Swapping side chains on a minibinder for a tick CUB domain

Target, a CUB domain-containing protein from hard ticks (Ixodidae): MEFITTPRFPDDYPPNTDCVWIIEPDVWGTQVKLNFSSFSLEDNCSVDWLDVKSGSNGLAPSVNHYCGQRNPSTLIGTAFMLIFHSDSVGSAKGFNISISAVGLGE

Starting binder, 78 residues: QLRIEDETLTRAELVYFIMMDTAKKDPNVTEDNYEEVLDFLFKELMIDDEKFKKKMKKILKKPLKKLLKKKKKKKKNQ

This is the structural model for those sequences.
Amino acid sequence: MEFITTPRFPDDYPPNTDCVWIIEPDVWGTQVKLNFSSFSLEDNCSVDWLDVKSGSNGLAPSVNHYCGQRNPSTLIGTAFMLIFHSDSVGSAKGFNISISAVGLGE
Amino acid sequence: QLRIEDETLTRAELVYFIMMDTAKKDPNVTEDNYEEVLDFLFKELMIDDEKFKKKMKKILKKPLKKLLKKKKKKKKNQ
């Protein structure tokens, strides 16, 4: 099990920060599971946000655009690109996302 | 196992990273359409600063053309 977090998690994330994660299986036939164990961003969705794309490149469709304090539902897909953005003001605890492979047999 | 790329970047570095990665991986990105792809990326990243967009187009032109030219040559050779 692997994790991704906003910088400084569980302390408040820094201002003016961009992060990108690209998550792909290295075993054919495997899916990716994203579980949001913690999620808290500034309420204004235009200034602090997490965008999740279903696929591993920038042309992949955005399936969700997250902000605020509500924990997102678990996502399962073949690959993901996640993009986090924070602006100059406002902050929150950020997020901790656990990442696992689904469909890995023995 | 999963492969995870993890980068903390400036806005310019983010655009550069995603655009280069997208152009490398997606067969539909070509020398003829990469600016349209970049414009789509600006919209997805909620970037509307016209000076910044112009700067990024200038910065990315040479590296993208080089990457896409190499990609086209590889496709012809199988």

The binder's first strand pairs with a target strand along D18, V20, I22 and E24. Its first two helices cover the adjoining target sheet, around I83, and the target loop from S56 to L59. All structures and binding effects here are computed predictions, and none is measured.

Target residues are always labelled as such; the rest are the binder's. Each mutant is built on and compared with the baseline, the best design so far.

1. Problem: How does binding shift, if at all, with L45→E? Solution: It is predicted to shift downward. L45, in the second helix, rests on target I83. Glutamate keeps that contact, reaches target W49 and forms a salt bridge with target K53, but also sits beside target D51. Repulsion between the acids, or the cost of partly burying a charge, may outweigh the bridge.

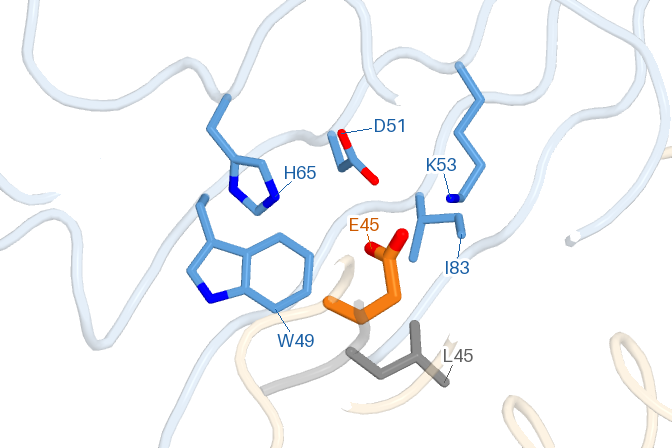
L45→E, with the old side chain in gray, the new in orange, and target W49, D51, K53, H65 and I83 in blue. Each close-up shows one of several predicted models, with close polar atoms joined by dashes; only those that persist from model to model count as bonds in the text.

2. Problem: Is the binder improved by E5→K with F40→M? Solution: It appears not; predicted binding worsens. On the strand, lysine keeps the backbone hydrogen bond to target I22 and removes a like-charge pairing with target E24. In the second helix, methionine only grazes target L59, where phenylalanine sat firmly, and elsewhere I4 loses target I99. Lost packing may outweigh the charge relief, though neither swap is tested alone.

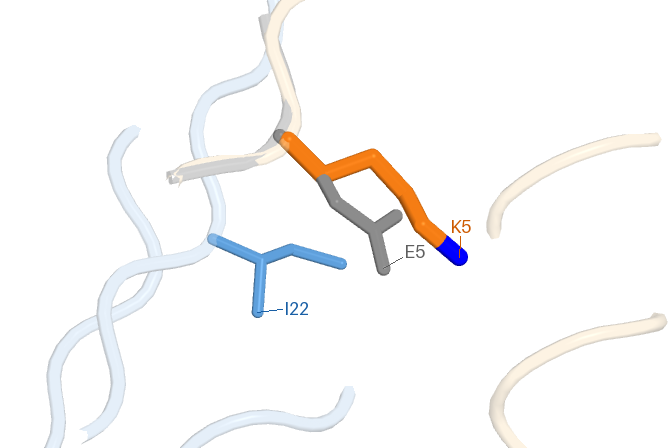
E5→K beside target I22.

3. Problem: Does D48→E impair binding? Solution: No; modelled binding is left about intact. Neither acid makes a lasting target contact from this loop, so the extra length probably has nothing to act on. The baseline stays.

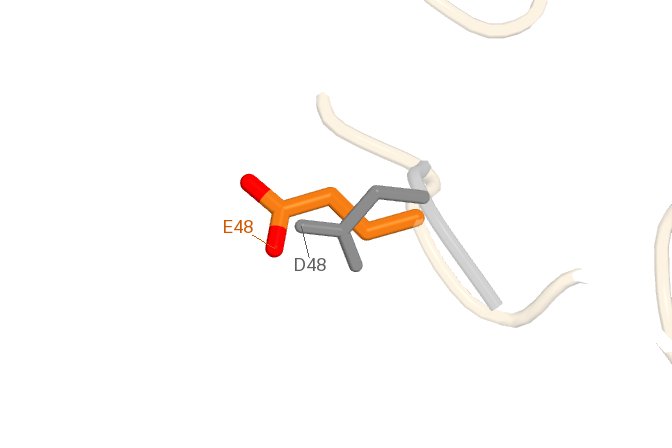
D48→E, with no target residue near enough to draw.

4. Problem: Give a verdict on N77→Q: tighter, looser or the same? Solution: About the same, by prediction. Neither amide engages the target from this end of the third helix, and the swap is not kept.

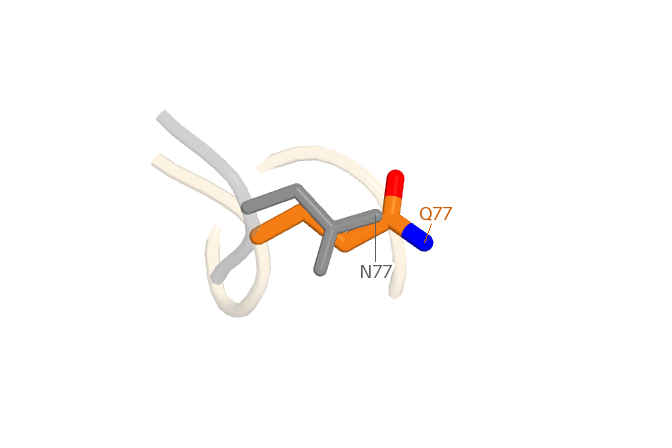
N77→Q, with no target residue in drawing range.

5. Problem: Does T8→R cost us anything? Solution: Yes, some predicted binding is lost. T8 lies against target C19, and arginine adds target T17. However, E5 and E7 lose their packing against target I22 and V20, and D6 loses its hydrogen bond to target W21. Threonine's branched side chain favors strands, so replacing it may unsettle these neighbors.

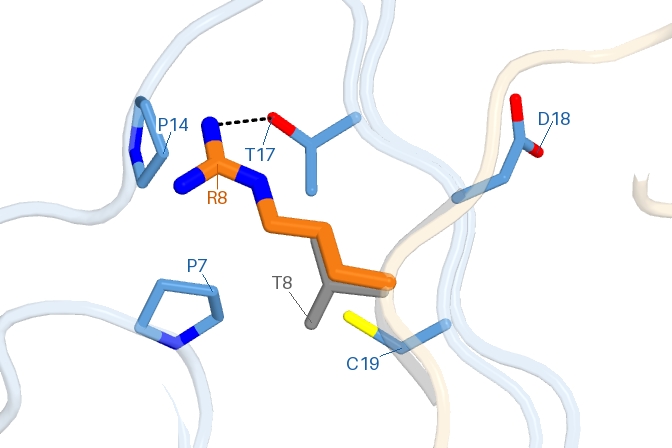
T8→R among target P7, P14, T17, D18 and C19.

6. Problem: Assess whether M46→F damages binding. Solution: It doesn't; computed binding is roughly stable. This loop methionine touches target S46 and W49, while phenylalanine touches target W49 and H65. The trade seems even, and the baseline stays.

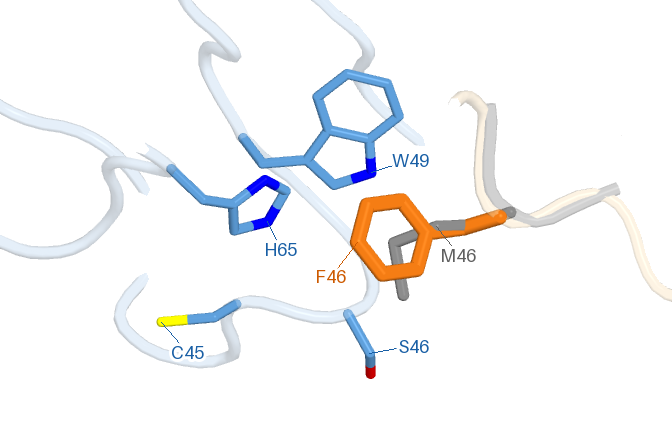
M46→F near target C45, S46, W49 and H65.

7. Problem: How does binding shift, if at all, with L14→Q? Solution: The prediction shifts sharply downward. L14, in the first helix, lies against target D18 and V20. The mutant cannot be placed reliably on the target, so its contacts are unknown. A polar amide plausibly suits the greasy surface of target V20 poorly.

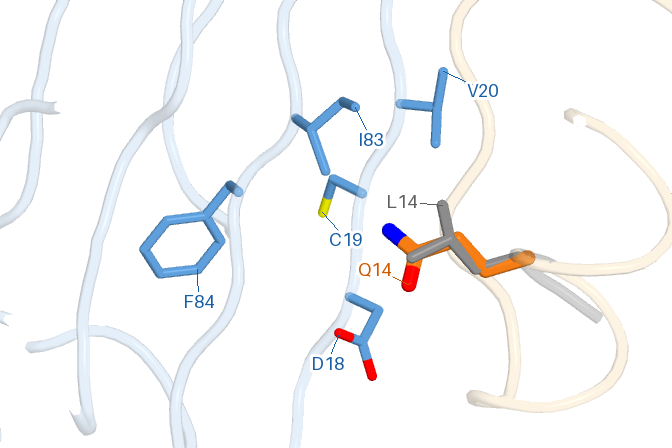
L14→Q with target D18, C19, V20, I83 and F84.

8. Problem: Is the binder improved by E7→H with K71→Q? Solution: It appears so, with a large predicted gain. Histidine keeps glutamate's backbone hydrogen bond and packing with target V20, while position 71, in the third helix, has no stable contact either way. These contacts do not explain the gain. Removing a negative charge near an acidic target may help, but neither swap can be credited alone. Both enter the baseline.

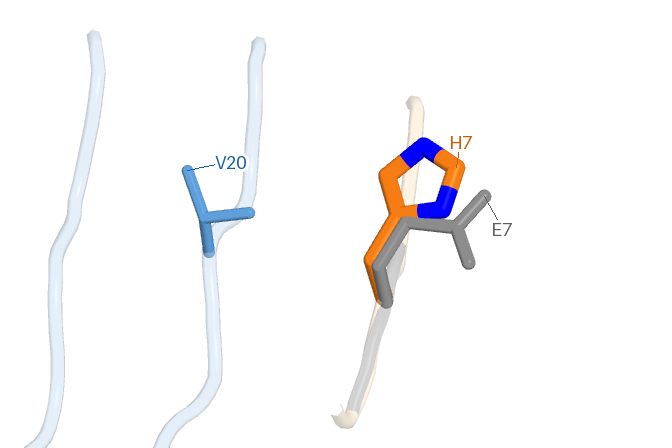
E7→H beside target V20.

9. Problem: Does D21→P impair binding? Solution: Yes, predicted binding is severely impaired. D21, in the first helix, brushes target I22, S56, N57 and M81; proline holds none of them. H7 and L14 also lose packing against target V20, and T22 against target N57. Proline lacks the backbone NH that a helix needs, so it probably distorts this one.

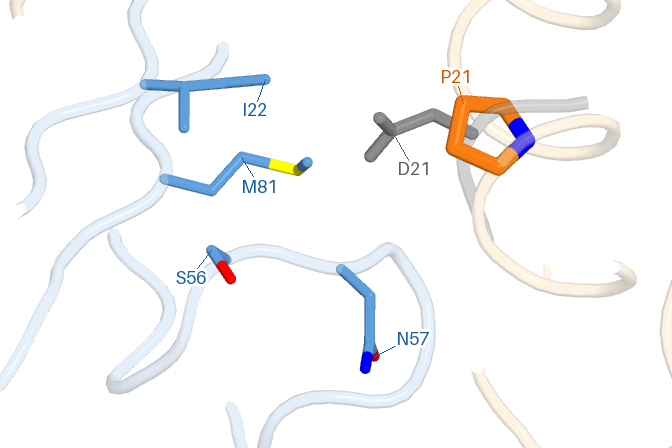
D21→P with target I22, S56, N57 and M81.

10. Problem: Give a verdict on I4→V with L14→Y: tighter, looser or the same? Solution: Much looser, in the model. On the strand, valine keeps target I23 and I99 but loses target E2. Tyrosine keeps leucine's partners and adds target I83, and L41 gains target G58. Yet H7, R11 and T22 lose packing against target V20, H85 and N57, respectively. The larger ring may crowd the interface, though valine could share the blame.

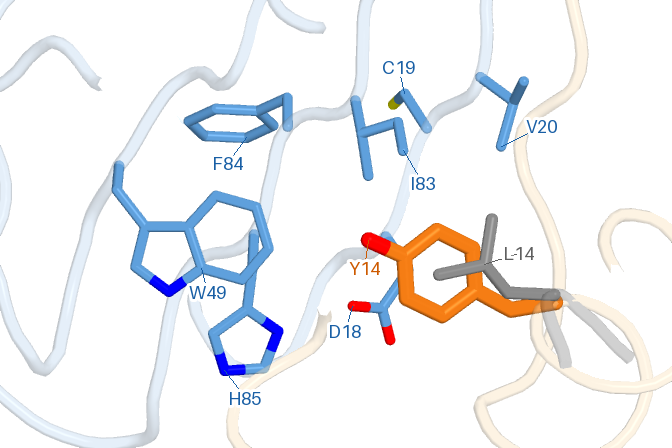
L14→Y amid target D18, V20, W49, I83 and H85.

11. Problem: Does L2→V with K25→G cost us anything? Solution: Yes, binding is expected to weaken. At the strand's start, valine keeps target I99 and A101 and gains target E2, but gives up target P25 and S100. In the first helix, glycine forfeits lysine's salt bridge to target E24 and hydrogen bond to the target S56 backbone. A new bridge from R3 to target D26 apparently cannot compensate, and either swap may be responsible.

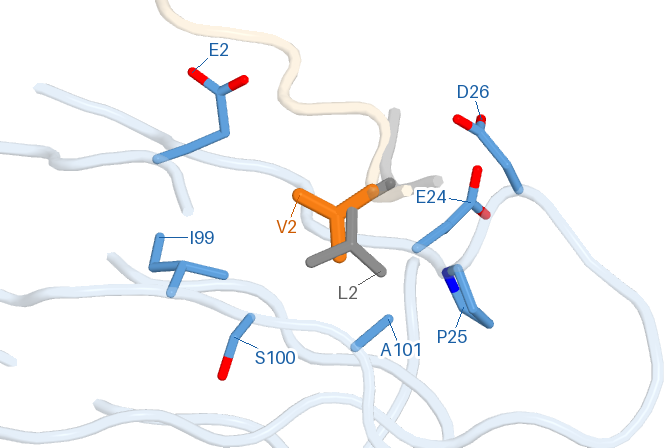
L2→V near target E2, P25, I99, S100 and A101.

12. Problem: Assess whether Q1→K with T22→Y damages binding. Solution: It does; predicted binding suffers greatly. The terminal lysine keeps the backbone hydrogen bond to target D26 and adds packing there. T22, in the first helix, nestles against target N57, G58 and L59 and hydrogen bonds to the target G58 backbone. Tyrosine retains only target L59, and R11 loses its hydrogen bond to target H85. A poor fit against the loop is the likelier cause, though it is not isolated.

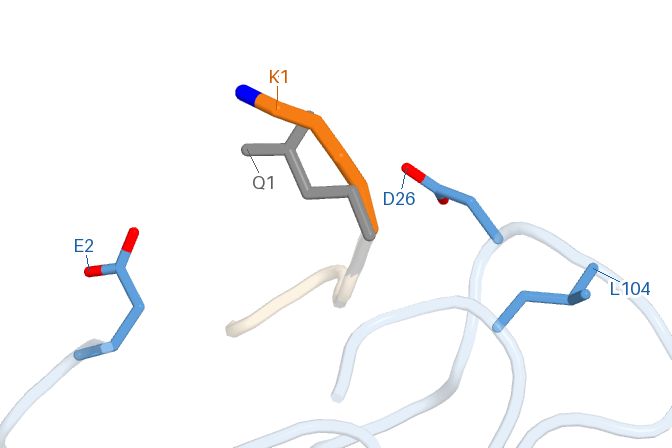
Q1→K with target E2, D26 and L104.

13. Problem: How does binding shift, if at all, with D21→N? Solution: It is predicted to shift upward. Where aspartate only skims the target, asparagine hydrogen bonds to the target S56 backbone. L41 also gains target G58, although E5 now lies near the like-charged target E24. The amide can donate a hydrogen bond, which a charged carboxylate cannot, and this probably explains the gain. N21 joins the baseline.

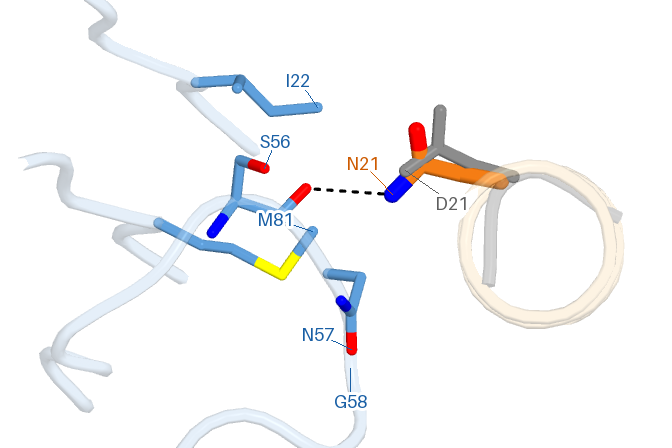
D21→N with target I22, S56, N57, G58 and M81.

14. Problem: Is the binder improved by F17→V with I18→Y? Solution: It appears not; predicted binding worsens greatly. In the baseline's first helix, F17 covers target V20 and I22, and I18 meets target I83. The mutant yields no trustworthy bound arrangement. Shrinking one side chain while enlarging its neighbor may spoil the hydrophobic fit, but their shares are unknown.

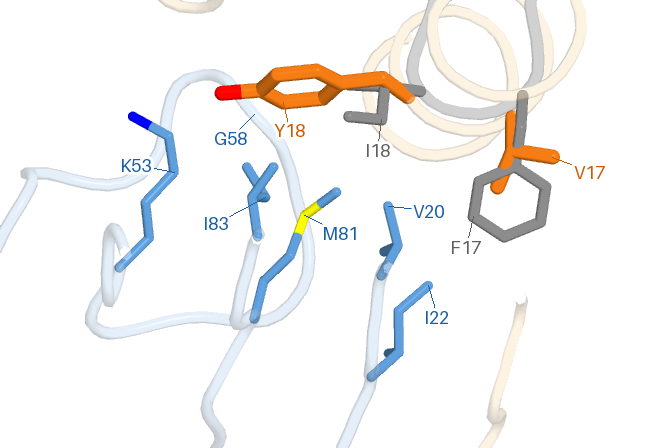
F17→V and I18→Y with target V20, I22, K53, G58, M81 and I83.

15. Problem: Does I18→V with K25→I impair binding? Solution: Yes, modelled binding is impaired. The shorter valine scarcely reaches target I83. Isoleucine at 25 still touches target N57 but cannot make lysine's polar links to target E24 and S56. Both mutants lacking K25 fare worse, which suggests those links matter, although each carries a second swap.

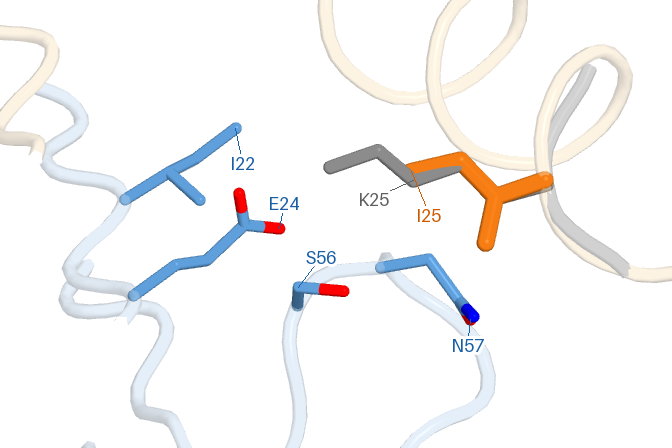
K25→I near target I22, E24, S56 and N57.

16. Problem: Give a verdict on D26→Y with V37→F: tighter, looser or the same? Solution: Looser, by prediction. Loop position 26 and second-helix position 37 touch target L59 before and after. M46 gains target H65, but K25 loses target N57 and L41 loses target G58. Two added rings may be too bulky for this loop to seat well.

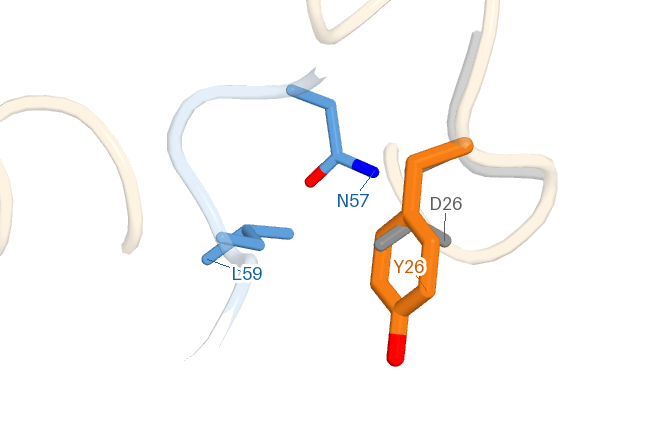
D26→Y beside target N57 and L59.

17. Problem: Does L45→I cost us anything? Solution: No clear cost; predicted binding holds. Isoleucine keeps target I83 and adds target W49, while M46 gains target H65. Given the glutamate result, hydrophobic character seems to matter more here than exact shape. The baseline keeps leucine.

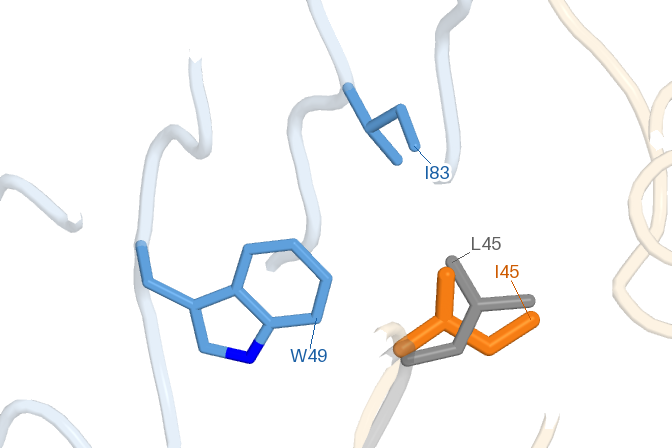
L45→I beside target W49 and I83.

18. Problem: Assess whether D6→F with T22→N damages binding. Solution: It does; computed binding suffers greatly. On the strand, phenylalanine lies against target C19 and W21 but loses aspartate's hydrogen bond to the latter. Asparagine at 22 lets go of target N57, G58 and L59. I4 also loses target I99, and R11 its hydrogen bond to target H85. Threonine's compact shape may be needed at 22, though either swap could do the harm.

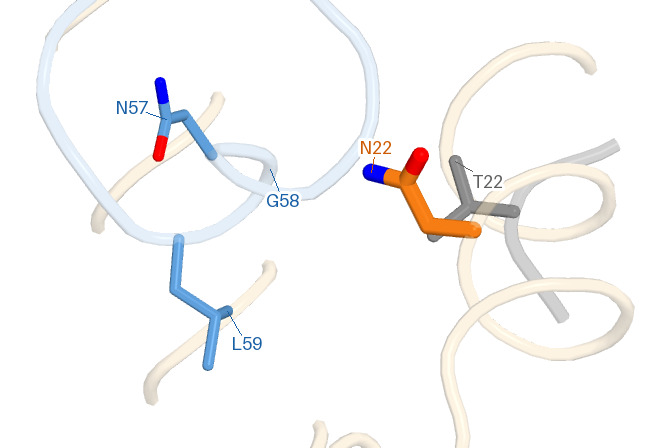
T22→N with target N57, G58 and L59.

The best design is mutant 13, which carries E7→H, D21→N and K71→Q and is predicted to bind far better than the start: QLRIEDHTLTRAELVYFIMMNTAKKDPNVTEDNYEEVLDFLFKELMIDDEKFKKKMKKILKKPLKKLLKKQKKKKKNQ

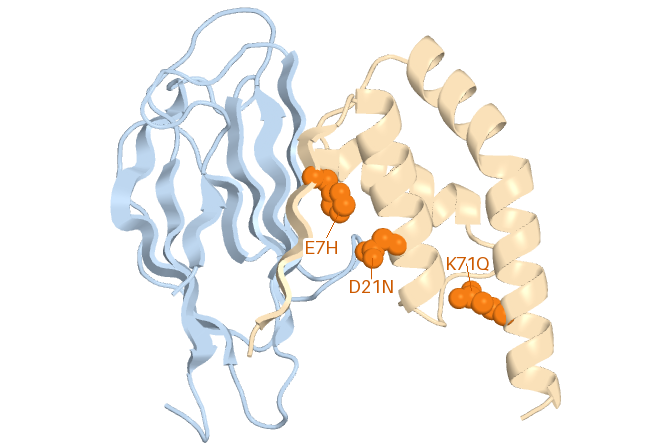
The final complex, with the target in pale blue, the binder in pale orange and the side chains changed from the start as orange spheres.

The predictions favor a binder strand that pairs with the target from D18 to E24, with hydrophobic L2 and I4 near target I99, a hydrogen-bonding side chain at 6, and threonine over arginine at 8. H7 and Q71 are favored as a pair.

On the first helix, they favor hydrophobic L14, F17 and I18 over target V20, I22 and I83, flanked by polar links: R11 to target D18 and H85, N21 and T22 to the target loop's backbone, and K25 to target E24. On the second helix, F40 meets target L59, and position 45 accepts leucine or isoleucine. Single swaps support the preferences at 8, 14, 21 and 45; the others rest on paired swaps or contacts alone.

The predictions disfavor proline at 21, glutamine at 14 and an acid at 45 beside target D51. Less certainly, they also disfavor resizing the hydrophobic side chains of the first helix, replacing T22 or K25, and adding rings around target L59.